Interviewer: What is the target, and where does the binder sit?

Designer: It is the catalytic subunit of bacterial molybdopterin synthase. A 63-residue minibinder lays a helix and neighbouring strands against a site made of target strands, loops and helices. Every structure and outcome here is computed, not measured in an assay.

Interviewer: The target sequence is: MVLLTDQPLDSQVAINAVLTDADGAYVLFVGTTRNHARGRSVTGLEYDAYKPLAESQMAQIVAAVQERWGLACAILHRTGYVAVGEASVVIAVASPHRAEAFAACQWAIDTLKADVPIWKKEYAADGTYWIEGDASLPAQKEAAA

The binder starts as: SNHYRQSFAIILRREGDNYVVTLLKEDTGKKRVYTVAAENLIDFVEWILRMLPPGSRVRIVLE

Predicted starting complex, target first:
């Protein structure tokens, strides 16, 4: 299951999509918005995605989890504004045994962050923002015109 | 303010029915690589440009 949405994420939707009576565990990753990043206070985040590619690549990650580990995976990612403390991403992996669920879940989130065109803008108290990754520098300052 | 300005390169390489698109942040050498269907190239590049910081220098390179 793969979902890009501008609505609040529900971790239980991800769990229900993967968990069966044959499983002995599930692992849930929830990425939340922090009030601080890169030495600056953060007031909120905005996520934008190139949806045609992002949805396809998220589906490829789910398929690769099935191929490599034989496990069900669900990936939910939020777009638009995300307040401090709210979830931006939820990944669930269910497994008969916990070790594979942890390994697959970690691989899924790392691959999502590396490959999928979902970028975030971090809004600082002074109104500046950054894109995710190494583009952590202010994009804009208020200036007298 | 213009005392800080970011520079990016968008490097395009045609591979069959796809483009390999590399976004390079020039001050750090960091990059992201995507493969997009050739029919979607312009739409994808426009998305990248909307996401970059205002006032960024951008060069587009055809390989």
């Amino acid at each position: 299951m793969v979902l890009l949405t501008d609505q609040p994420l529900d971790s239980q939707v991800a769990i229900n999509a993967v968990l069966t009576d044959a499983d002995g565990a599930y692992v849930l990753f929830v990425g939340t918005t922090r009030n601080h990043a890169r030495g600056r206070s953060v007031t909120g985040l905005e996520y934008d995605a190139y949806k045609p590619l992002a949805e396809s690549q998220m589906a490829q990650i789910v398929a690769a989890v099935q191929e490599r580990w034989g496990l069900a995976c669900a990936i939910l990612h939020r777009t638009g504004y995300v307040a401090v403390g709210e979830a931006s991403v939820v990944i669930a992996v269910a497994s008969p045994h916990r070790a594979e669920a942890f390994a697959a879940c970690q691989w899924a989130i790392d691959t999502l962050k590396a490959d999928v065109p979902i970028w975030k803008k971090e809004y600082a108290a002074d109104g500046t923002y950054w894109i995710e990754g190494d583009a952590s520098l202010p994009a804009q300052k208020e200036a007298a015109a | 303010s213009n005392h800080y300005r970011q520079s990016f390169a968008i490097i395009l390489r045609r591979e069959g029915d796809n483009y390999v698109v590399t976004l390079l942040k020039e001050d750090t050498g960091k990059k992201r690589v995507y493969t997009v269907a050739a029919e979607n190239l312009i739409d994808f590049v426009e998305w990248i440009l909307r996401m970059l910081p205002p006032g960024s220098r951008v060069r587009i390179v055809l390989e």

Take the binder mutations L23→V, K30→R and R32→K, all in strands. L23 rests on target W119, K30 grazes target D134, and R32 brushes target K113 and nearby residues. Are they likely to hurt the interaction?

Designer: No, they are predicted to help, and this variant becomes the parent sequence. The pose shifts: V23 keeps target W119, R30 meets target L137, K32 hydrogen-bonds to the target K113 backbone, and binder Y34 gains target D115. The strands may sit more snugly, though no single mutation can take credit.

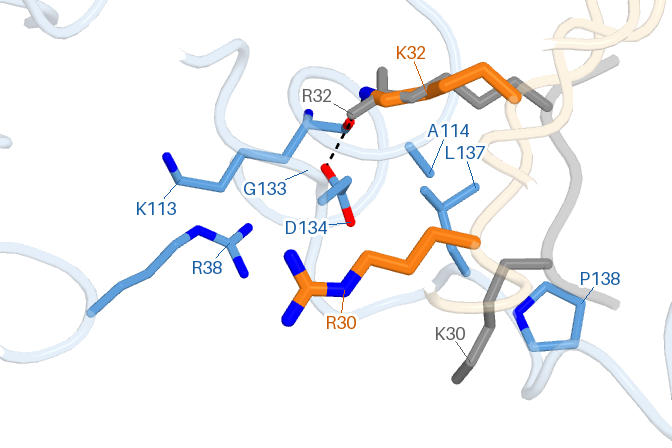
R32→K and K30→R near target K113, D134 and L137, with old side chains gray, new ones orange and target residues blue. Throughout, dashed lines are the polar contacts of just the one model drawn; some don't hold up in repeat predictions, and the text doesn't count them.

Interviewer: Do R30→G and D43→M damage the interface? R30 lies against target L137, while D43, on the helix, hydrogen-bonds to target Y50.

Designer: Yes, predicted binding suffers. G30 has no stable contact and M43 only skims target Y50, so either loss could be responsible.

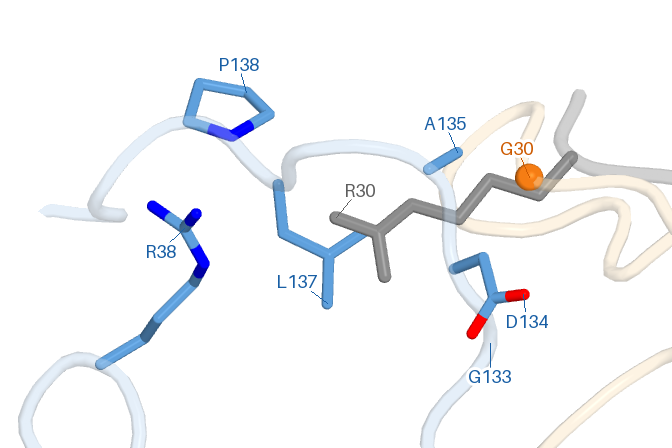
R30→G near target D134 and L137.

Interviewer: Would Y4→F and W47→K strengthen the grip? Loop residue Y4 has no steady partner; helix residue W47 lies against target A49, Y50, P117 and W119.

Designer: No, the modelled grip weakens greatly. K47 forms a salt bridge with target D48 but loses target A49 and P117, and in the shifted pose binder V23 leaves target W119. F4 stays free. A charge pair probably cannot replace tryptophan's broad ring.

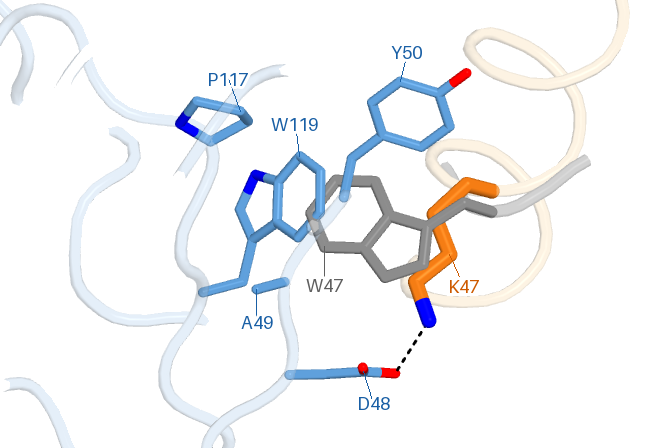
W47→K among target D48, Y50, P117 and W119.

Interviewer: Does a variant with Q6→L, D43→E and L52→Y outperform the parent sequence? D43 bonds to target Y50. In the binder's loops, Q6 touches target W130, and L52 touches target W119 while its backbone bonds to target Y129.

Designer: No, it is predicted to underperform. E43 keeps its hydrogen bond, but the pose shifts, L6 loses target W130 and Y52 loses the backbone bond. Poorer loop anchoring may be the cause.

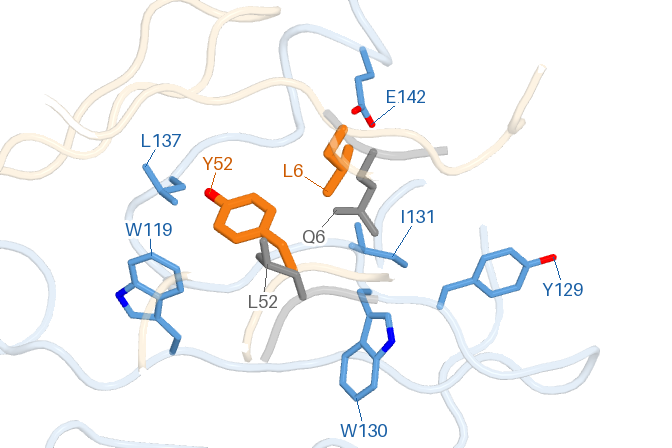
Q6→L and L52→Y near target W119, Y129 and W130.

Interviewer: Are Y4→Q, R30→L and F44→S likely to hurt? Y4 is free, R30 touches target L137, and F44, on the helix, nestles against target Y50, L53 and P117.

Designer: Yes, predicted binding falls sharply, and the binder cannot be placed reliably. I suspect small, polar serine leaves that hydrophobic patch uncovered, but the other mutations may contribute.

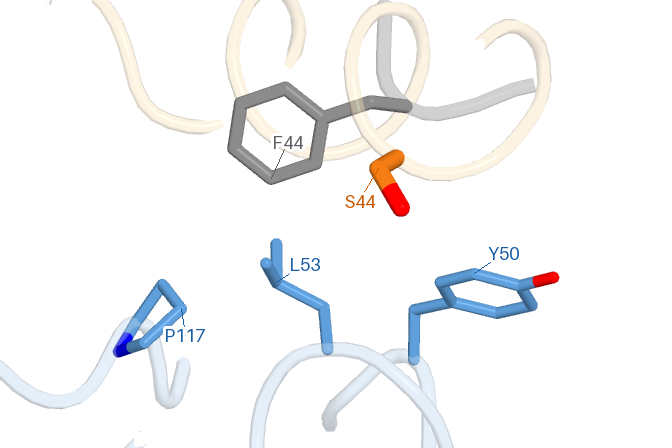
F44→S beside target Y50, L53 and P117.

Interviewer: Do E26→D and F44→R damage the interface? Loop residue E26 has no lasting contact, and F44 covers that same patch.

Designer: Yes, severely in the prediction, and again no trustworthy pose emerges. Since E26→D is conservative, the likelier cause is putting a charge where a nonpolar ring sits.

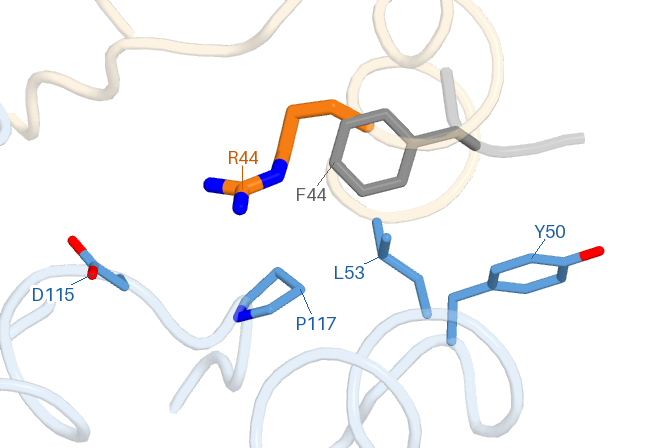
F44→R beside target Y50, L53, D115 and P117.

Interviewer: Would Q6→G and D43→L tighten the hold? Q6 leans on target W130, and D43 bonds to target Y50.

Designer: No, the computed hold loosens. G6 loses its contact, L43 touches target Y50 without a hydrogen bond, and binder Y34 leaves target D115 as the pose shifts. Leucine's side chain cannot accept a hydrogen bond, which may be part of the cost.

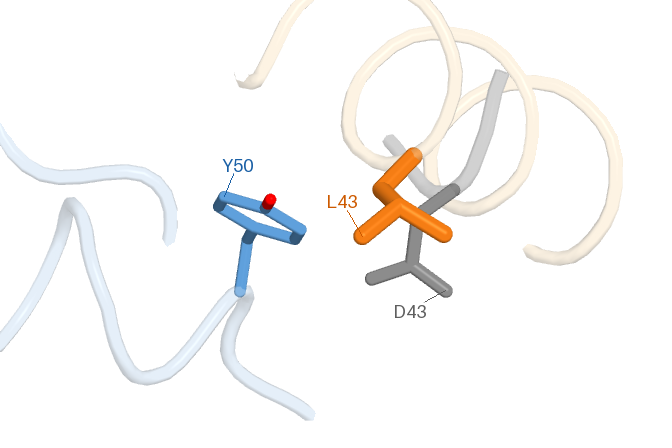
D43→L beside target Y50.

Interviewer: Does combining R30→D, K32→Y and W47→Y beat the parent sequence? R30 touches target L137, K32 bonds to the target K113 backbone, and W47 spans target A49, Y50, P117 and W119.

Designer: No, its predicted binding is far poorer, in a different pose. D30 loses contact, Y32 moves to the target stretch A135 to P138, and Y47 bonds to target D48 and A49 but loses P117. The new contacts apparently don't compensate for the original arrangement.

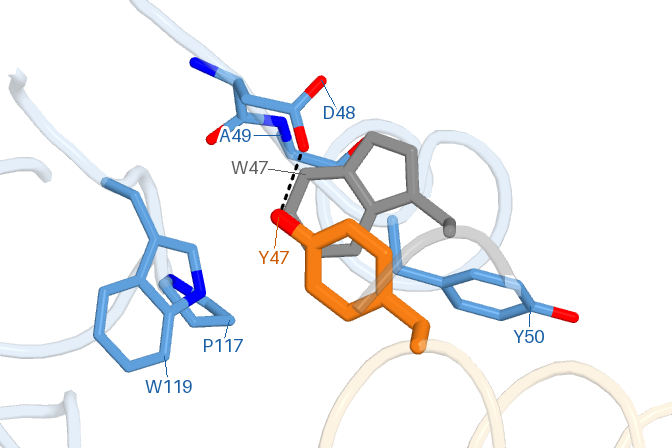
W47→Y among target D48, A49, Y50, P117 and W119.

Interviewer: Would G29→H with W47→K harm the interaction? Strand residue G29 just reaches target Q140, and W47 sits between target Y50 and W119.

Designer: Yes, the expected harm is large. There is no dependable pose to interpret, but both variants carrying K47 fare badly, suggesting the tryptophan matters.

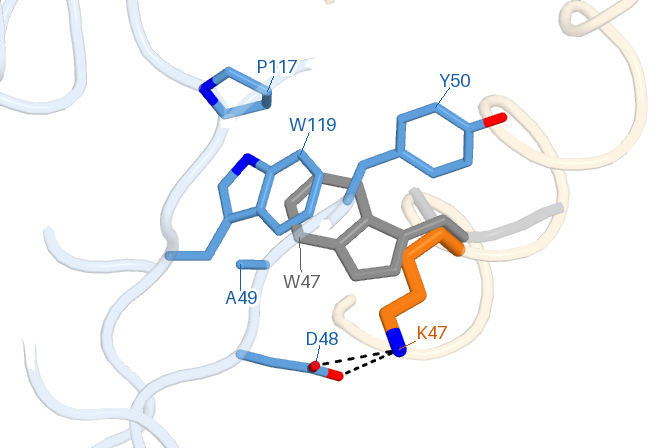
W47→K near target Y50, P117 and W119.

Interviewer: Do F8→Y and N40→L damage the interface? Strand residue F8 has no steady contact, and helix residue N40 grazes target Y50.

Designer: No, predicted binding benefits, and this becomes the parent sequence. Y8 still has no steady partner and L40 only brushes target Y50 and P52, so the contacts don't explain the gain.

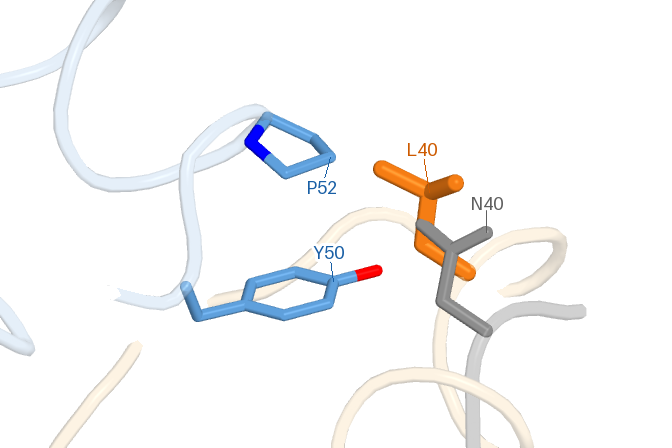
N40→L near target Y50 and P52.

Interviewer: Would R5→M, D43→L and L52→F strengthen the grip? Loop residue R5 is free, D43 bonds to target Y50, and L52 engages target W119 and Y129.

Designer: No, the modelled grip is much weaker. M5 stays free, while L43 and F52 keep their packing but lose the hydrogen bonds to target Y50 and Y129. Those losses plausibly add up.

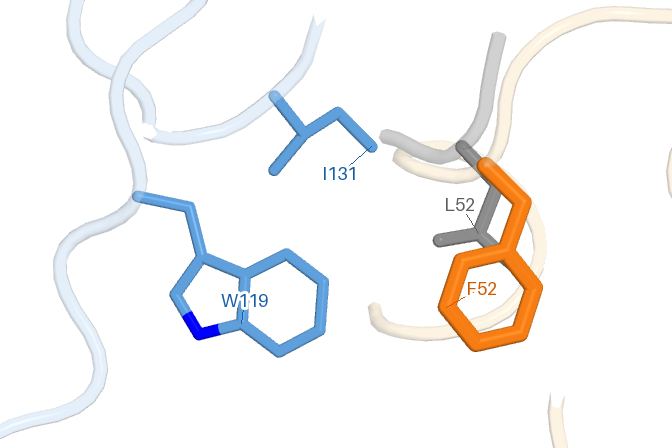
L52→F near target W119 and I131.

Interviewer: Does K25→Y with M51→Q outperform the parent sequence? Strand residue K25 has no stable contact; helix residue M51 touches target D48, W119 and K121, and its backbone bonds to target Y129.

Designer: No, they are predicted to perform alike, so the parent sequence stays. Q51 adds a hydrogen bond to target D48, and binder Y25, Y8 and T28 engage the target stretch I131 to A135. But the pose shifts and binder F44 leaves target L53, perhaps cancelling the gains.

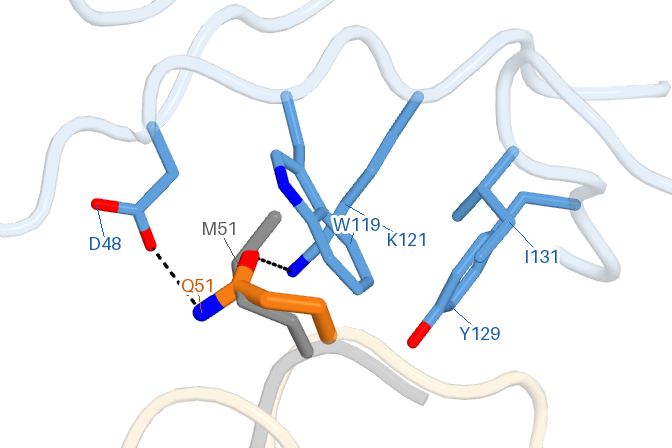
M51→Q among target D48, W119, K121 and Y129.

Interviewer: Are K25→H and M51→V likely to hurt? Again K25 is free, and M51 lies against target D48, W119 and K121.

Designer: No, they are expected to help, and both enter the parent sequence. V51 gives up only target K121. Target D134 now gets packing from H25, a hydrogen bond from binder Y8 and a salt bridge from binder R30. That network around its carboxylate may explain the gain, though neither mutation is isolated.

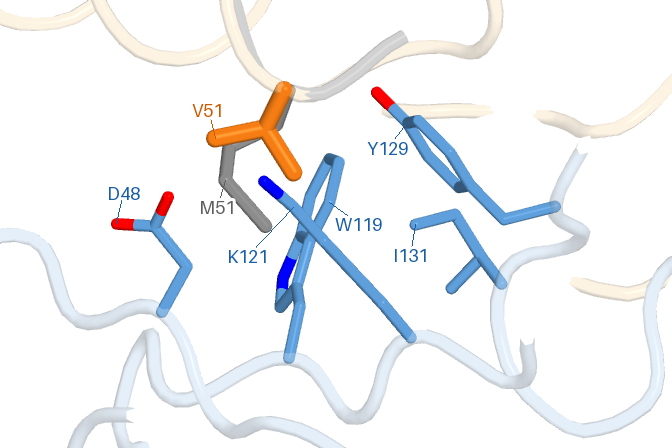
M51→V among target D48, W119, K121 and Y129.

Interviewer: Do V36→Y and D43→W damage the interface? Strand residue V36 rests on target L53, and D43 bonds to target Y50.

Designer: Yes, computed binding suffers badly, with no credible placement. Two much larger side chains may crowd this surface.

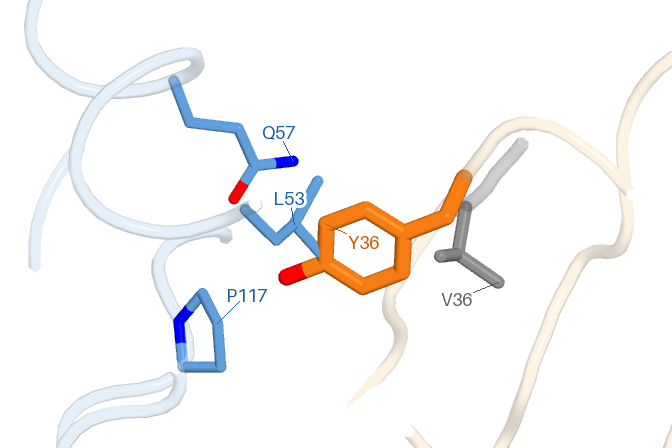
V36→Y, laid onto the parent sequence's pose, near target L53, Q57 and P117.

Interviewer: Would D43→T and L52→Y improve the hold? D43 bonds to target Y50, and L52 engages target W119 and Y129.

Designer: No, the predicted hold is far weaker. T43 keeps the hydrogen bond, but Y52 loses steady contact. The shifted pose adds polar contacts elsewhere while pulling binder Y8 off target D134 and binder V23 off target W119. Every aromatic tried at binder position 52 loses the bond to target Y129, suggesting rings fit poorly there.

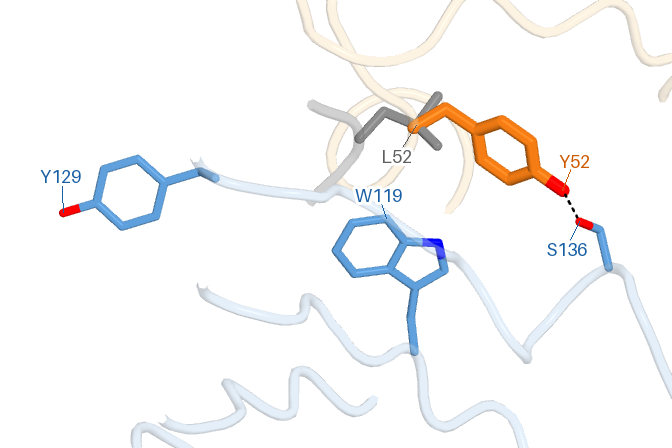
L52→Y near target W119, Y129 and S136.

Interviewer: Does H25→N with P53→I outperform the parent sequence? H25 touches target D134, and loop residue P53 lies on target Y129.

Designer: No, it is predicted to fall far behind. N25 still touches target D134, but I53 only skims target Y129 to I131. Binder R30 loses its salt bridge, V51 its backbone bond, and I48 its contact with target W119. Proline's rigidity may keep this loop in place.

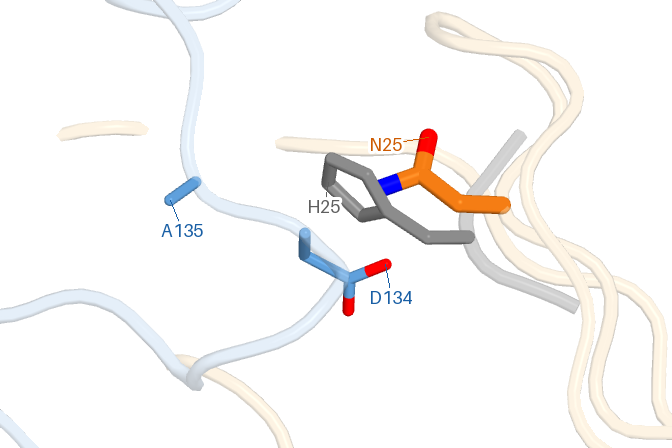
H25→N near target D134 and A135.

Interviewer: Which design comes out best overall?

Designer: The one carrying F8→Y, L23→V, K25→H, K30→R, R32→K, N40→L and M51→V. It is predicted to bind far better than the start, with a confidently modelled interface.

Its sequence is: SNHYRQSYAIILRREGDNYVVTVLHEDTGRKKVYTVAAELLIDFVEWILRVLPPGSRVRIVLE

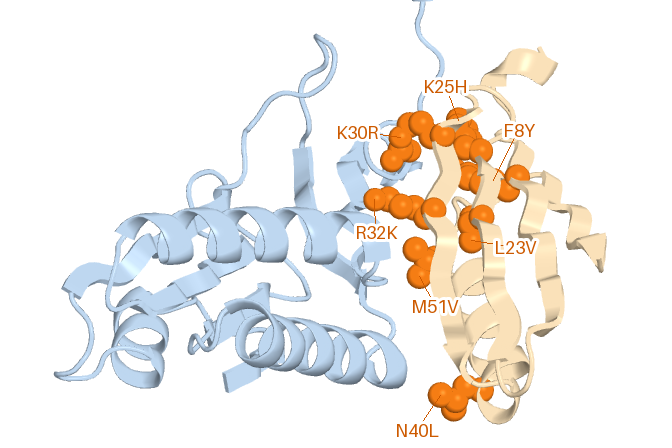
The final complex, with the target pale blue, the binder pale orange and side chains that differ from the start as orange spheres.

Interviewer: What does this target want from a binder?

Designer: The predictions favor hydrophobic cover over target Y50, L53, P117 and W119. Binder Y34, F44 and W47 supply the rings, with aliphatic V23, V36, I48, V51 and L52 around them. Binder P53 and the backbone just before it hold target Y129.

At the edges, they favor binder Y8, H25 and R30 around target D134, and binder K32 reaching the target K113 backbone. Aspartate seems best at binder position 43, since even variants that preserve its hydrogen bond fare worse.

The mutations come in groups, so single-position rules remain inferences. Still, the predictions argue against polar replacements for binder F44, lysine or tyrosine at 47, rings at 36 or 52, and removing P53. Extra contacts seem to bring little when they displace existing hydrophobic packing.